The target was D-ribose pyranase from Lactobacillus johnsonii.

Target sequence: MKKTGVMNSNISRVIADMGHMDWLGVGDAGTPVPAETEKIDLSVRPGLPSFIDVLEEVLKELEVQKMYIAEEIKTENPKQLEAIKRTVPNVEIEFIPHSELKKDLKSSKAFIRTGEETPYSNVILESGVVF

Starting minibinder sequence: GEAERELERAEARLRRRLERRRAAFPEPYRRDPDSPFARRERRELRSLSRRFRAFAPKLEQGASAAEREAFLRLNEAQIDAFAESIRRRLRAAQ

The predicted pose of the binder on its target:
Amino acid sequence: MKKTGVMNSNISRVIADMGHMDWLGVGDAGTPVPAETEKIDLSVRPGLPSFIDVLEEVLKELEVQKMYIAEEIKTENPKQLEAIKRTVPNVEIEFIPHSELKKDLKSSKAFIRTGEETPYSNVILESGVVF
Amino acid sequence: GEAERELERAEARLRRRLERRRAAFPEPYRRDPDSPFARRERRELRSLSRRFRAFAPKLEQGASAAEREAFLRLNEAQIDAFAESIRRRLRAAQ
Repeated sequence: MKKTGVMNSNISRVIADMGHMDWLGVGDAGTPVPAETEKIDLSVRPGLPSFIDVLEEVLKELEVQKMYIAEEIKTENPKQLEAIKRTVPNVEIEFIPHSELKKDLKSSKAFIRTGEETPYSNVILESGVVF
Repeated sequence: GEAERELERAEARLRRRLERRRAAFPEPYRRDPDSPFARRERRELRSLSRRFRAFAPKLEQGASAAEREAFLRLNEAQIDAFAESIRRRLRAAQ
């Protein structure tokens, strides 16, 4: 049985298969997921699980060198942005328009859909190296 | 100054390195400006330029030869990793 880490078998599989510079999306319940991108749907009901709880669990397993966040979060959901920054105090953040982030999900290996309902609660995580 | 010209030459070499790596990618992906590759490549090249601009002051402030070599090696590894990431994504889409 797993001793530690993410218990969800689909998330664990995706993270284990990621190499340097691969992308993984984590986001809210409303963001459309491109057909090319595996959707890992964790949503149970509005707000459950929260975006930040899922992000924290993913970050325990995935070495992240950079993340992309929608520019709009700065004005429309500053509380969530501050929560994200607390989880990754040393990770580079690049802000891009939400319309661009949605298109860029086509390049992500997967997108983890949470029950989060607050706006612009989406990130693209760029894998770094552990060595 | 000469330090800036050296960095410009190094950045140009890394851009050519990416060009050589992407030559193996299918032509349709290269011709579509909205393809996953084309979008990521443009963003990666902007990121490369930003990293080189950020390093220029450190070189002017007396960054060591070891620091310069490490910076260049890190950026070469990023280019190689980017190309491999795209290749993995293309294989998954087949």

Every structure and effect described here came from computational prediction, and none was measured.

## Variant 1: positions 50 and 78

Changing the binder from R to M at position 50 and Q to V at position 78 left predicted binding about the same. R50 had formed a salt bridge with target E94 while lying near the like charge of target K66, and methionine kept neither interaction. Valine only grazed target M21, against which Q78 had rested. Binder R43 picked up a salt bridge to target E94, which may have offset the losses. The starting sequence remained the working design.

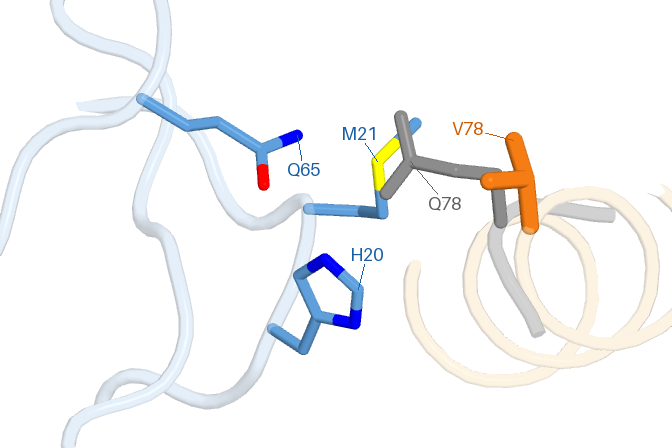
Q to V at position 78, with the old side chain in gray, the new one in orange and target H20, M21 and Q65 in blue. In every panel, a dashed line is a polar contact in that particular model; the description keeps to bonds found in a majority of the models.

## Variant 2: position 40

The edit R to L at position 40 gave a far poorer predicted binder and was dropped. The arginine had hydrogen-bonded to the backbone of target M21 and lain against target W23 and S107. With leucine, the binder could not be placed reliably. Leucine is shorter and its side chain cannot donate a hydrogen bond, so this site probably needed arginine's reach and polar tip.

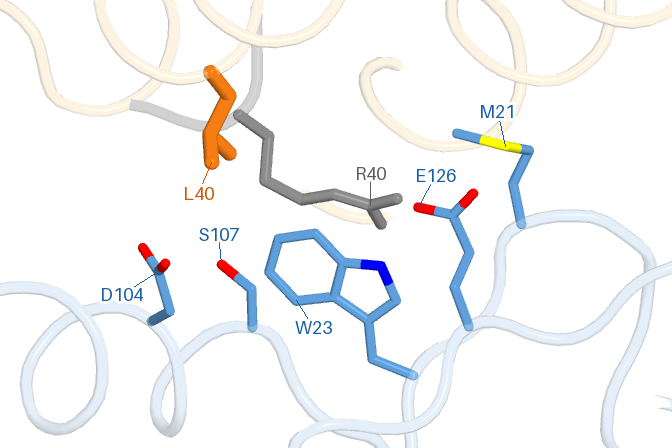
R to L at position 40, with target M21, W23, D104, S107 and E126.

## Variant 3: positions 59 and 88

Together, L to R at position 59 and R to E at position 88 probably hurt predicted binding, and neither was kept. Position 59 made no lasting contact with either side chain. R88 had touched target G19, hydrogen-bonded to the backbone of target H20 and paired with target D22, and glutamate lost all of this. An acid would be expected to avoid that aspartate, making position 88 the likelier cause, though it was not changed alone.

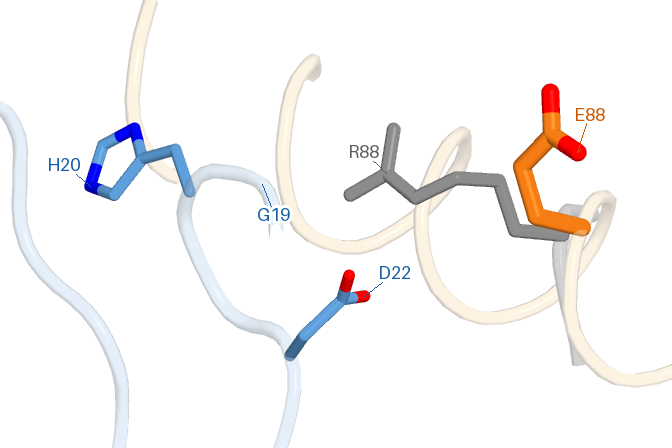
R to E at position 88, with target G19, H20 and D22.

## Variant 4: positions 36 and 85

The variant with P to G at position 36 and S to E at position 85 was a far poorer predicted binder and was set aside. P36 had rested against target K106, while S85 had hydrogen-bonded to target D22 and the backbone of target M21. No dependable arrangement of the complex emerged afterward. Glycine could have loosened the binder's third helix, or glutamate could have repelled the target's aspartate.

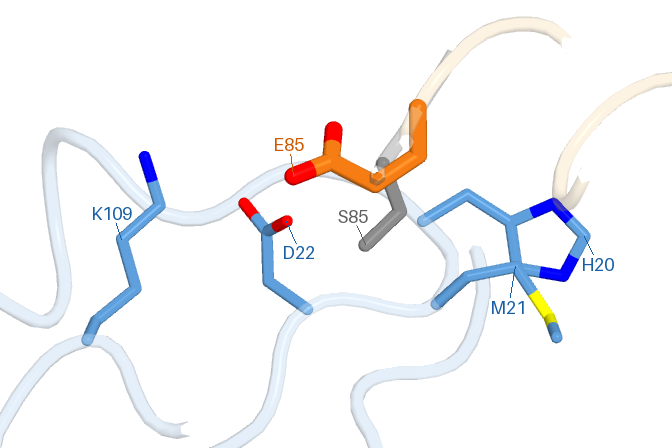
S to E at position 85, with target H20, M21, D22 and K109.

## Variant 5: positions 8 and 85

Combining E to R at position 8 with S to E at position 85 was expected to hurt greatly, so the working design stood. E8, in the binder's first helix, had made no stable contact with the target, and the new complex was again too uncertain to interpret. Since this variant and the previous one shared E85, suspicion fell on an acid placed beside target D22, although neither isolated that edit.

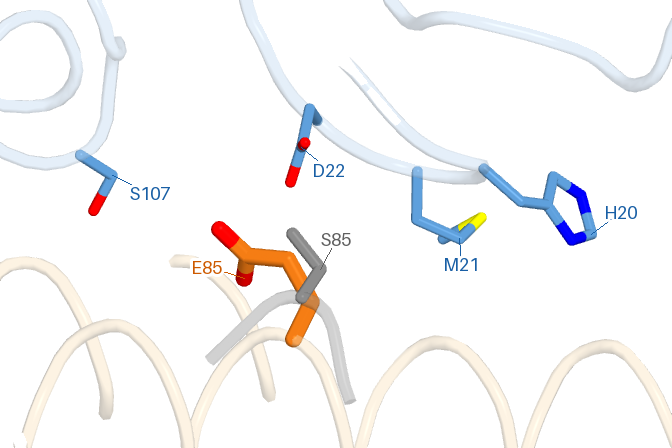
S to E at position 85, with target H20, M21, D22 and S107.

## Variant 6: positions 47 and 78

Predicted binding hardly moved with S to A at position 47 and Q to M at position 78, and the pair was not carried forward. Alanine, like serine, only brushed target K66. Methionine took over glutamine's packing against target M21. Elsewhere, binder F82 lost its contact with target M21 and binder R43 reached target I96, an apparently even exchange.

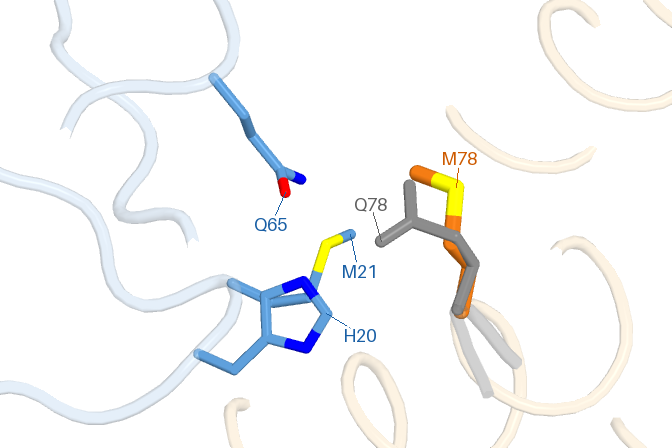
Q to M at position 78, with target H20, M21 and Q65.

## Variant 7: position 89

The edit R to Q at position 89 produced a slightly better predicted binder, which became the working design. Arginine had reached from the binder's fourth helix to hydrogen-bond with the backbone of target E36, K106 and S108. Glutamine simply lay against target S107, and binder R43 gained contact with target I96. Losing hydrogen bonds did not explain an improvement, though a neutral side chain may have sat more easily near the target's lysines.

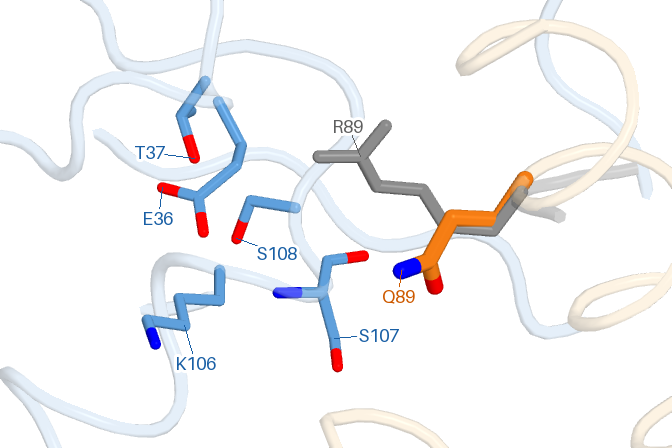
R to Q at position 89, with target E36, T37, K106, S107 and S108.

## Variant 8: positions 88 and 89

With R to K at position 88 and Q to H at position 89, the design was a poorer predicted binder, and both edits were discarded. Lysine preserved the salt bridge to target D22, but exchanged arginine's contacts with target G19 and H20 for a hydrogen bond to the backbone of target D17, and approached the positive charge of target K109. Histidine stayed against target S107 and added a hydrogen bond to the backbone of target K106. Charge alone may have been insufficient at position 88, but the two edits could not be separated.

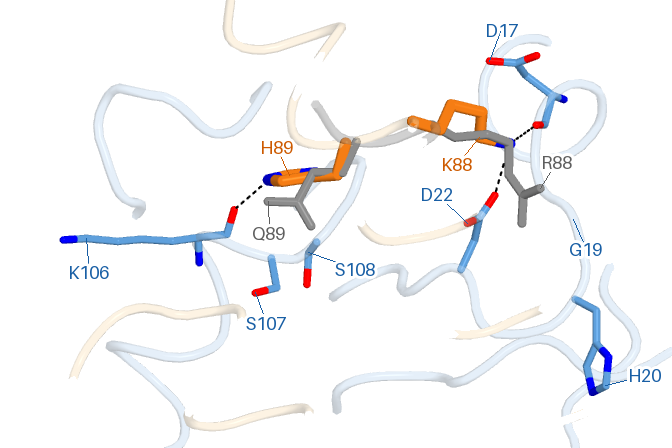
R to K at position 88 and Q to H at position 89, with target D17, G19, H20, D22, K106, S107 and S108.

## Variant 9: positions 88 and 89

The edits R to A at position 88 and Q to R at position 89 were expected to hurt and were not retained. Alanine made none of R88's contacts with target G19, H20 and D22. The restored R89 touched target S107 and again hydrogen-bonded to the backbone of target E36 and K106. Both edits plausibly contributed, since one removed a salt bridge and the other undid a slight gain.

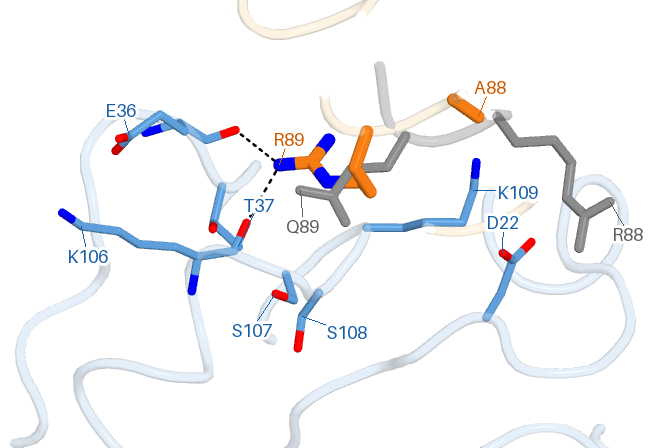
R to A at position 88 and Q to R at position 89, with target D22, E36, T37, K106, S107, S108 and K109.

## Variant 10: position 78

A poorer predicted binder resulted from Q to I at position 78, so glutamine stayed. In the current working design, Q78 hydrogen-bonded to target H20 and Q65. Isoleucine offered only packing against target M21, and binder P36 lost its hold on target K106 and S107. Valine and methionine had been tolerated here, but alongside other edits and in a design where Q78 lacked those hydrogen bonds. The cost of a nonpolar replacement may therefore have depended on what the glutamine was doing.

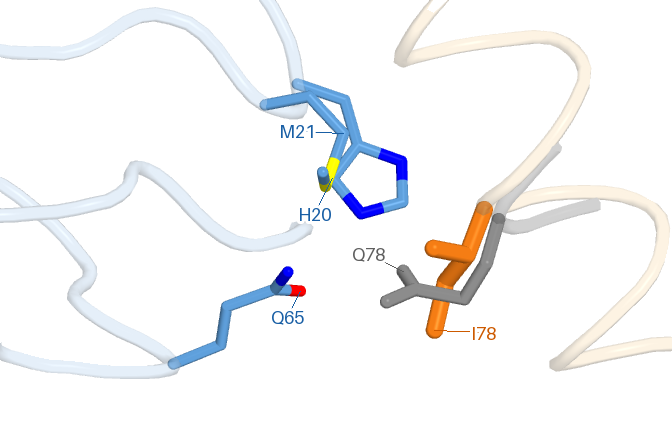
Q to I at position 78, with target H20, M21 and Q65.

## Variant 11: position 39

Changing R to K at position 39 was expected to hurt severely, and the edit was rejected. R39 had lain along a target helix, forming salt bridges with its E100 and D104, hydrogen-bonding to the E100 backbone and packing against its K103 despite their like charges. Lysine left the binder without a credible placement. Because the charge was conserved, the result suggested a need for arginine's broad, flat guanidinium group, which can engage several acceptors at once.

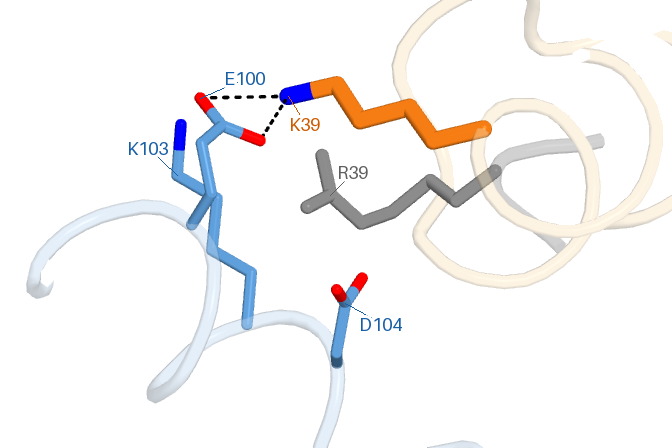
R to K at position 39, with target E100, K103 and D104.

## Variant 12: positions 39 and 40

The combination of R to E at position 39 and R to D at position 40 made a far poorer predicted binder and was abandoned. The arginines had linked the binder's third helix to target E100, D104, M21 and W23, among others. With acids in their place, the binding geometry was unresolved. Repulsion from the target's acidic residues was plausible, but losing either arginine had already been very damaging without charge reversal.

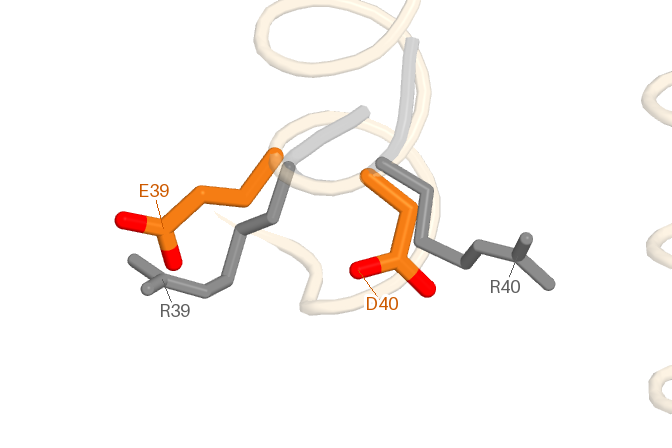
R to E at position 39 and R to D at position 40, with the old binder overlaid on the new pose and no target residue near enough to draw.

## Variant 13: position 85

The edit S to H at position 85 made little difference to predicted binding, and serine was retained. Histidine gave up the hydrogen bond to the backbone of target M21, but still packed against that residue and hydrogen-bonded to target D22. The site evidently had room for a larger side chain, so any harm from glutamate here more likely came from charge than from bulk.

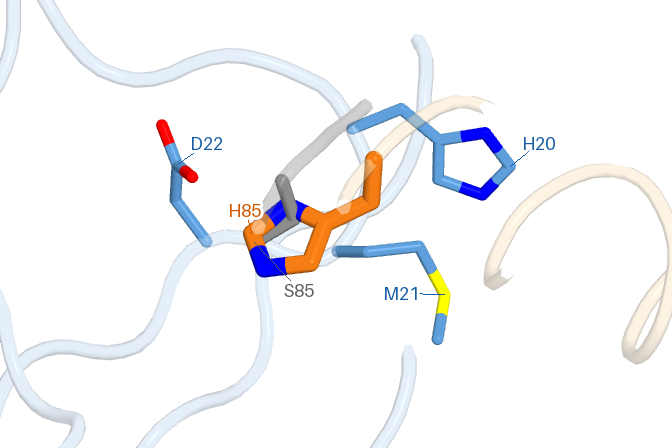
S to H at position 85, with target H20, M21 and D22.

## Variant 14: positions 81 and 83

Together, A to G at position 81 and A to V at position 83 were expected to help slightly, and both entered the working design. A81 had sat against target H20 and M21, which glycine scarcely reached. Position 83 had no consistent target contact before or after, and the backbone of binder P36 lost a hydrogen bond to target S107. These contacts did not account for the gain, and neither edit could be credited alone.

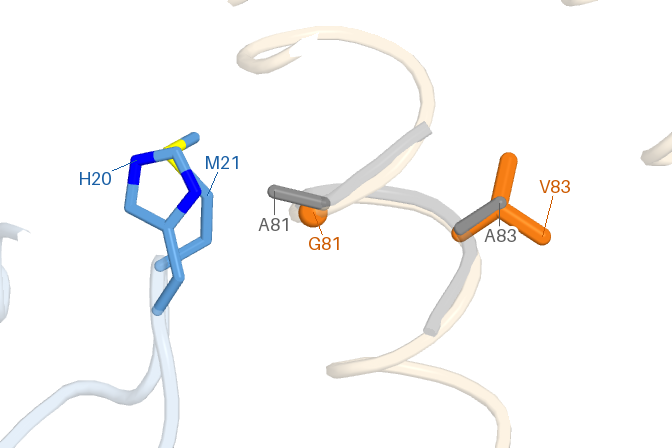
A to G at position 81 and A to V at position 83, with target H20 and M21.

## Variant 15: position 44

The edit E to F at position 44 gave a better predicted binder and was carried forward. Glutamate had packed against target M21 while holding its negative charge near target E126. Phenylalanine kept the packing without the charge. Binder Q89 also gained a hydrogen bond to target S107, while binder S85 lost its bond to the backbone of target M21. Relief of repulsion and the favorable pairing of an aromatic ring with methionine were both reasonable explanations.

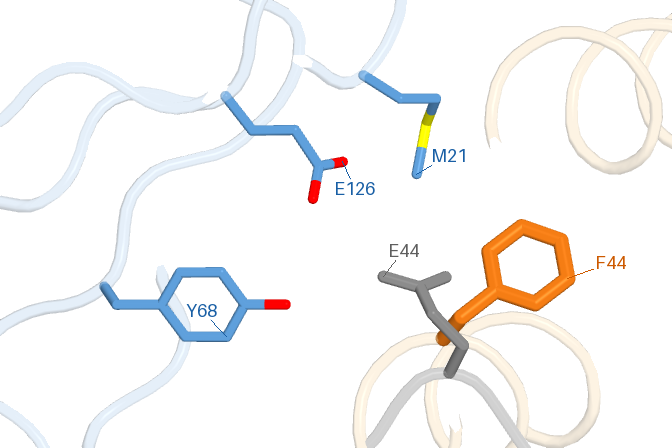
E to F at position 44, with target M21, Y68 and E126.

## Variant 16: positions 39 and 81

The variant carrying R to E at position 39 and G to A at position 81 was a far poorer predicted binder, leaving the working design unchanged. E39 faced target E100 and D104, setting like charges together where there had been salt bridges. Alanine regained its packing against target H20 and M21. Position 39 was the likely main cause, given its sensitivity even to lysine and the presence of A81 in earlier working designs.

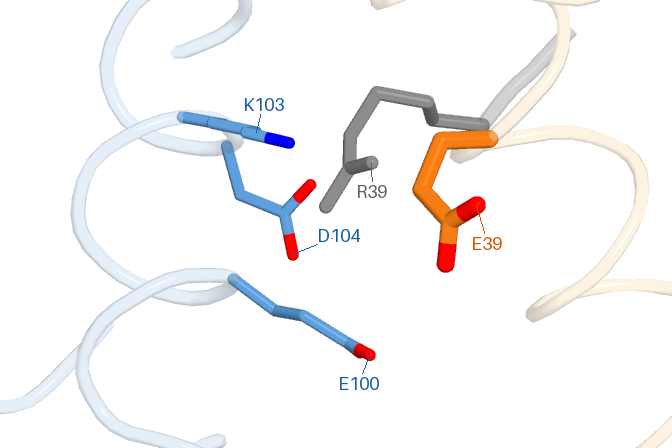
R to E at position 39, with target E100, K103 and D104.

## Variant 17: position 88

On its own, R to H at position 88 was expected to hurt, and it was not adopted. Histidine hydrogen-bonded to target D17, D22 and K109, but lacked arginine's salt bridge to target D22 and its contacts with the target loop at G19 and H20. Binder R43 also lost a salt bridge to target E100. Read alongside the glutamate, lysine and alanine variants, this suggested that position 88 worked best when it both paired with the aspartate and held the loop.

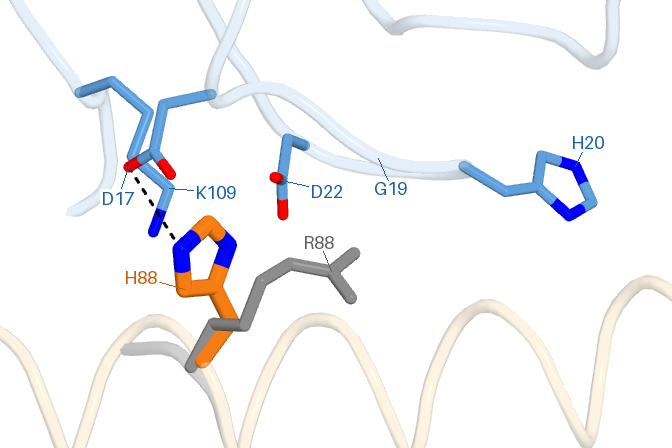
R to H at position 88, with target D17, G19, H20, D22 and K109.

## What the predictions favored

The best design overall was variant 15, which differed from the start by E to F at position 44, A to G at position 81, A to V at position 83 and R to Q at position 89. It was a far better predicted binder than the starting design, and its interface was modelled with moderate confidence.

Final sequence: GEAERELERAEARLRRRLERRRAAFPEPYRRDPDSPFARRERRFLRSLSRRFRAFAPKLEQGASAAEREAFLRLNEAQIDGFVESIRRQLRAAQ

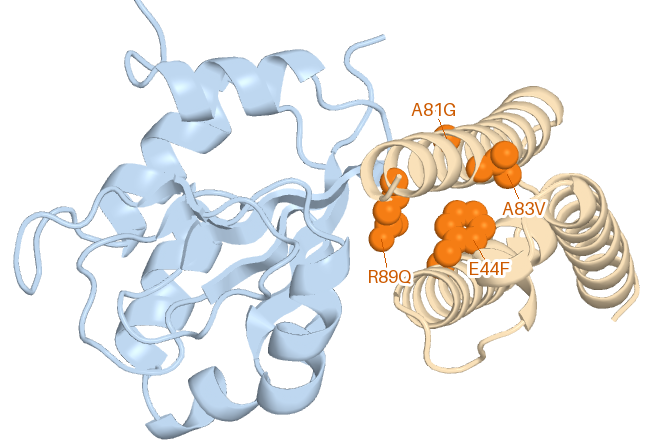
The whole final complex, with the target in pale blue, the binder in pale orange and the side chains that differ from the start as orange spheres.

The binder's third and fourth helices carried the interface. The predictions most strongly favored arginine at position 39, bridging target E100 and D104, and at position 40, reaching the backbone of target M21 beside target W23. They also favored arginine at position 88, against target D22 and the adjoining loop. Binder R43 and R46 formed further salt bridges but were never varied, while R50 appeared replaceable.

Around target M21, the predictions preferred phenylalanine to glutamate at binder position 44, favored a hydrogen-bonding glutamine at position 78, and accepted serine or histidine at position 85 as a partner for target D22. Glutamine at position 89 and the pairing of G81 with V83 were slight preferences. The predictions argued against placing acids opposite target D22, E100, D104 or E126, and against replacing the binder's arginines at positions 39, 40 and 88, even where the replacement kept the positive charge.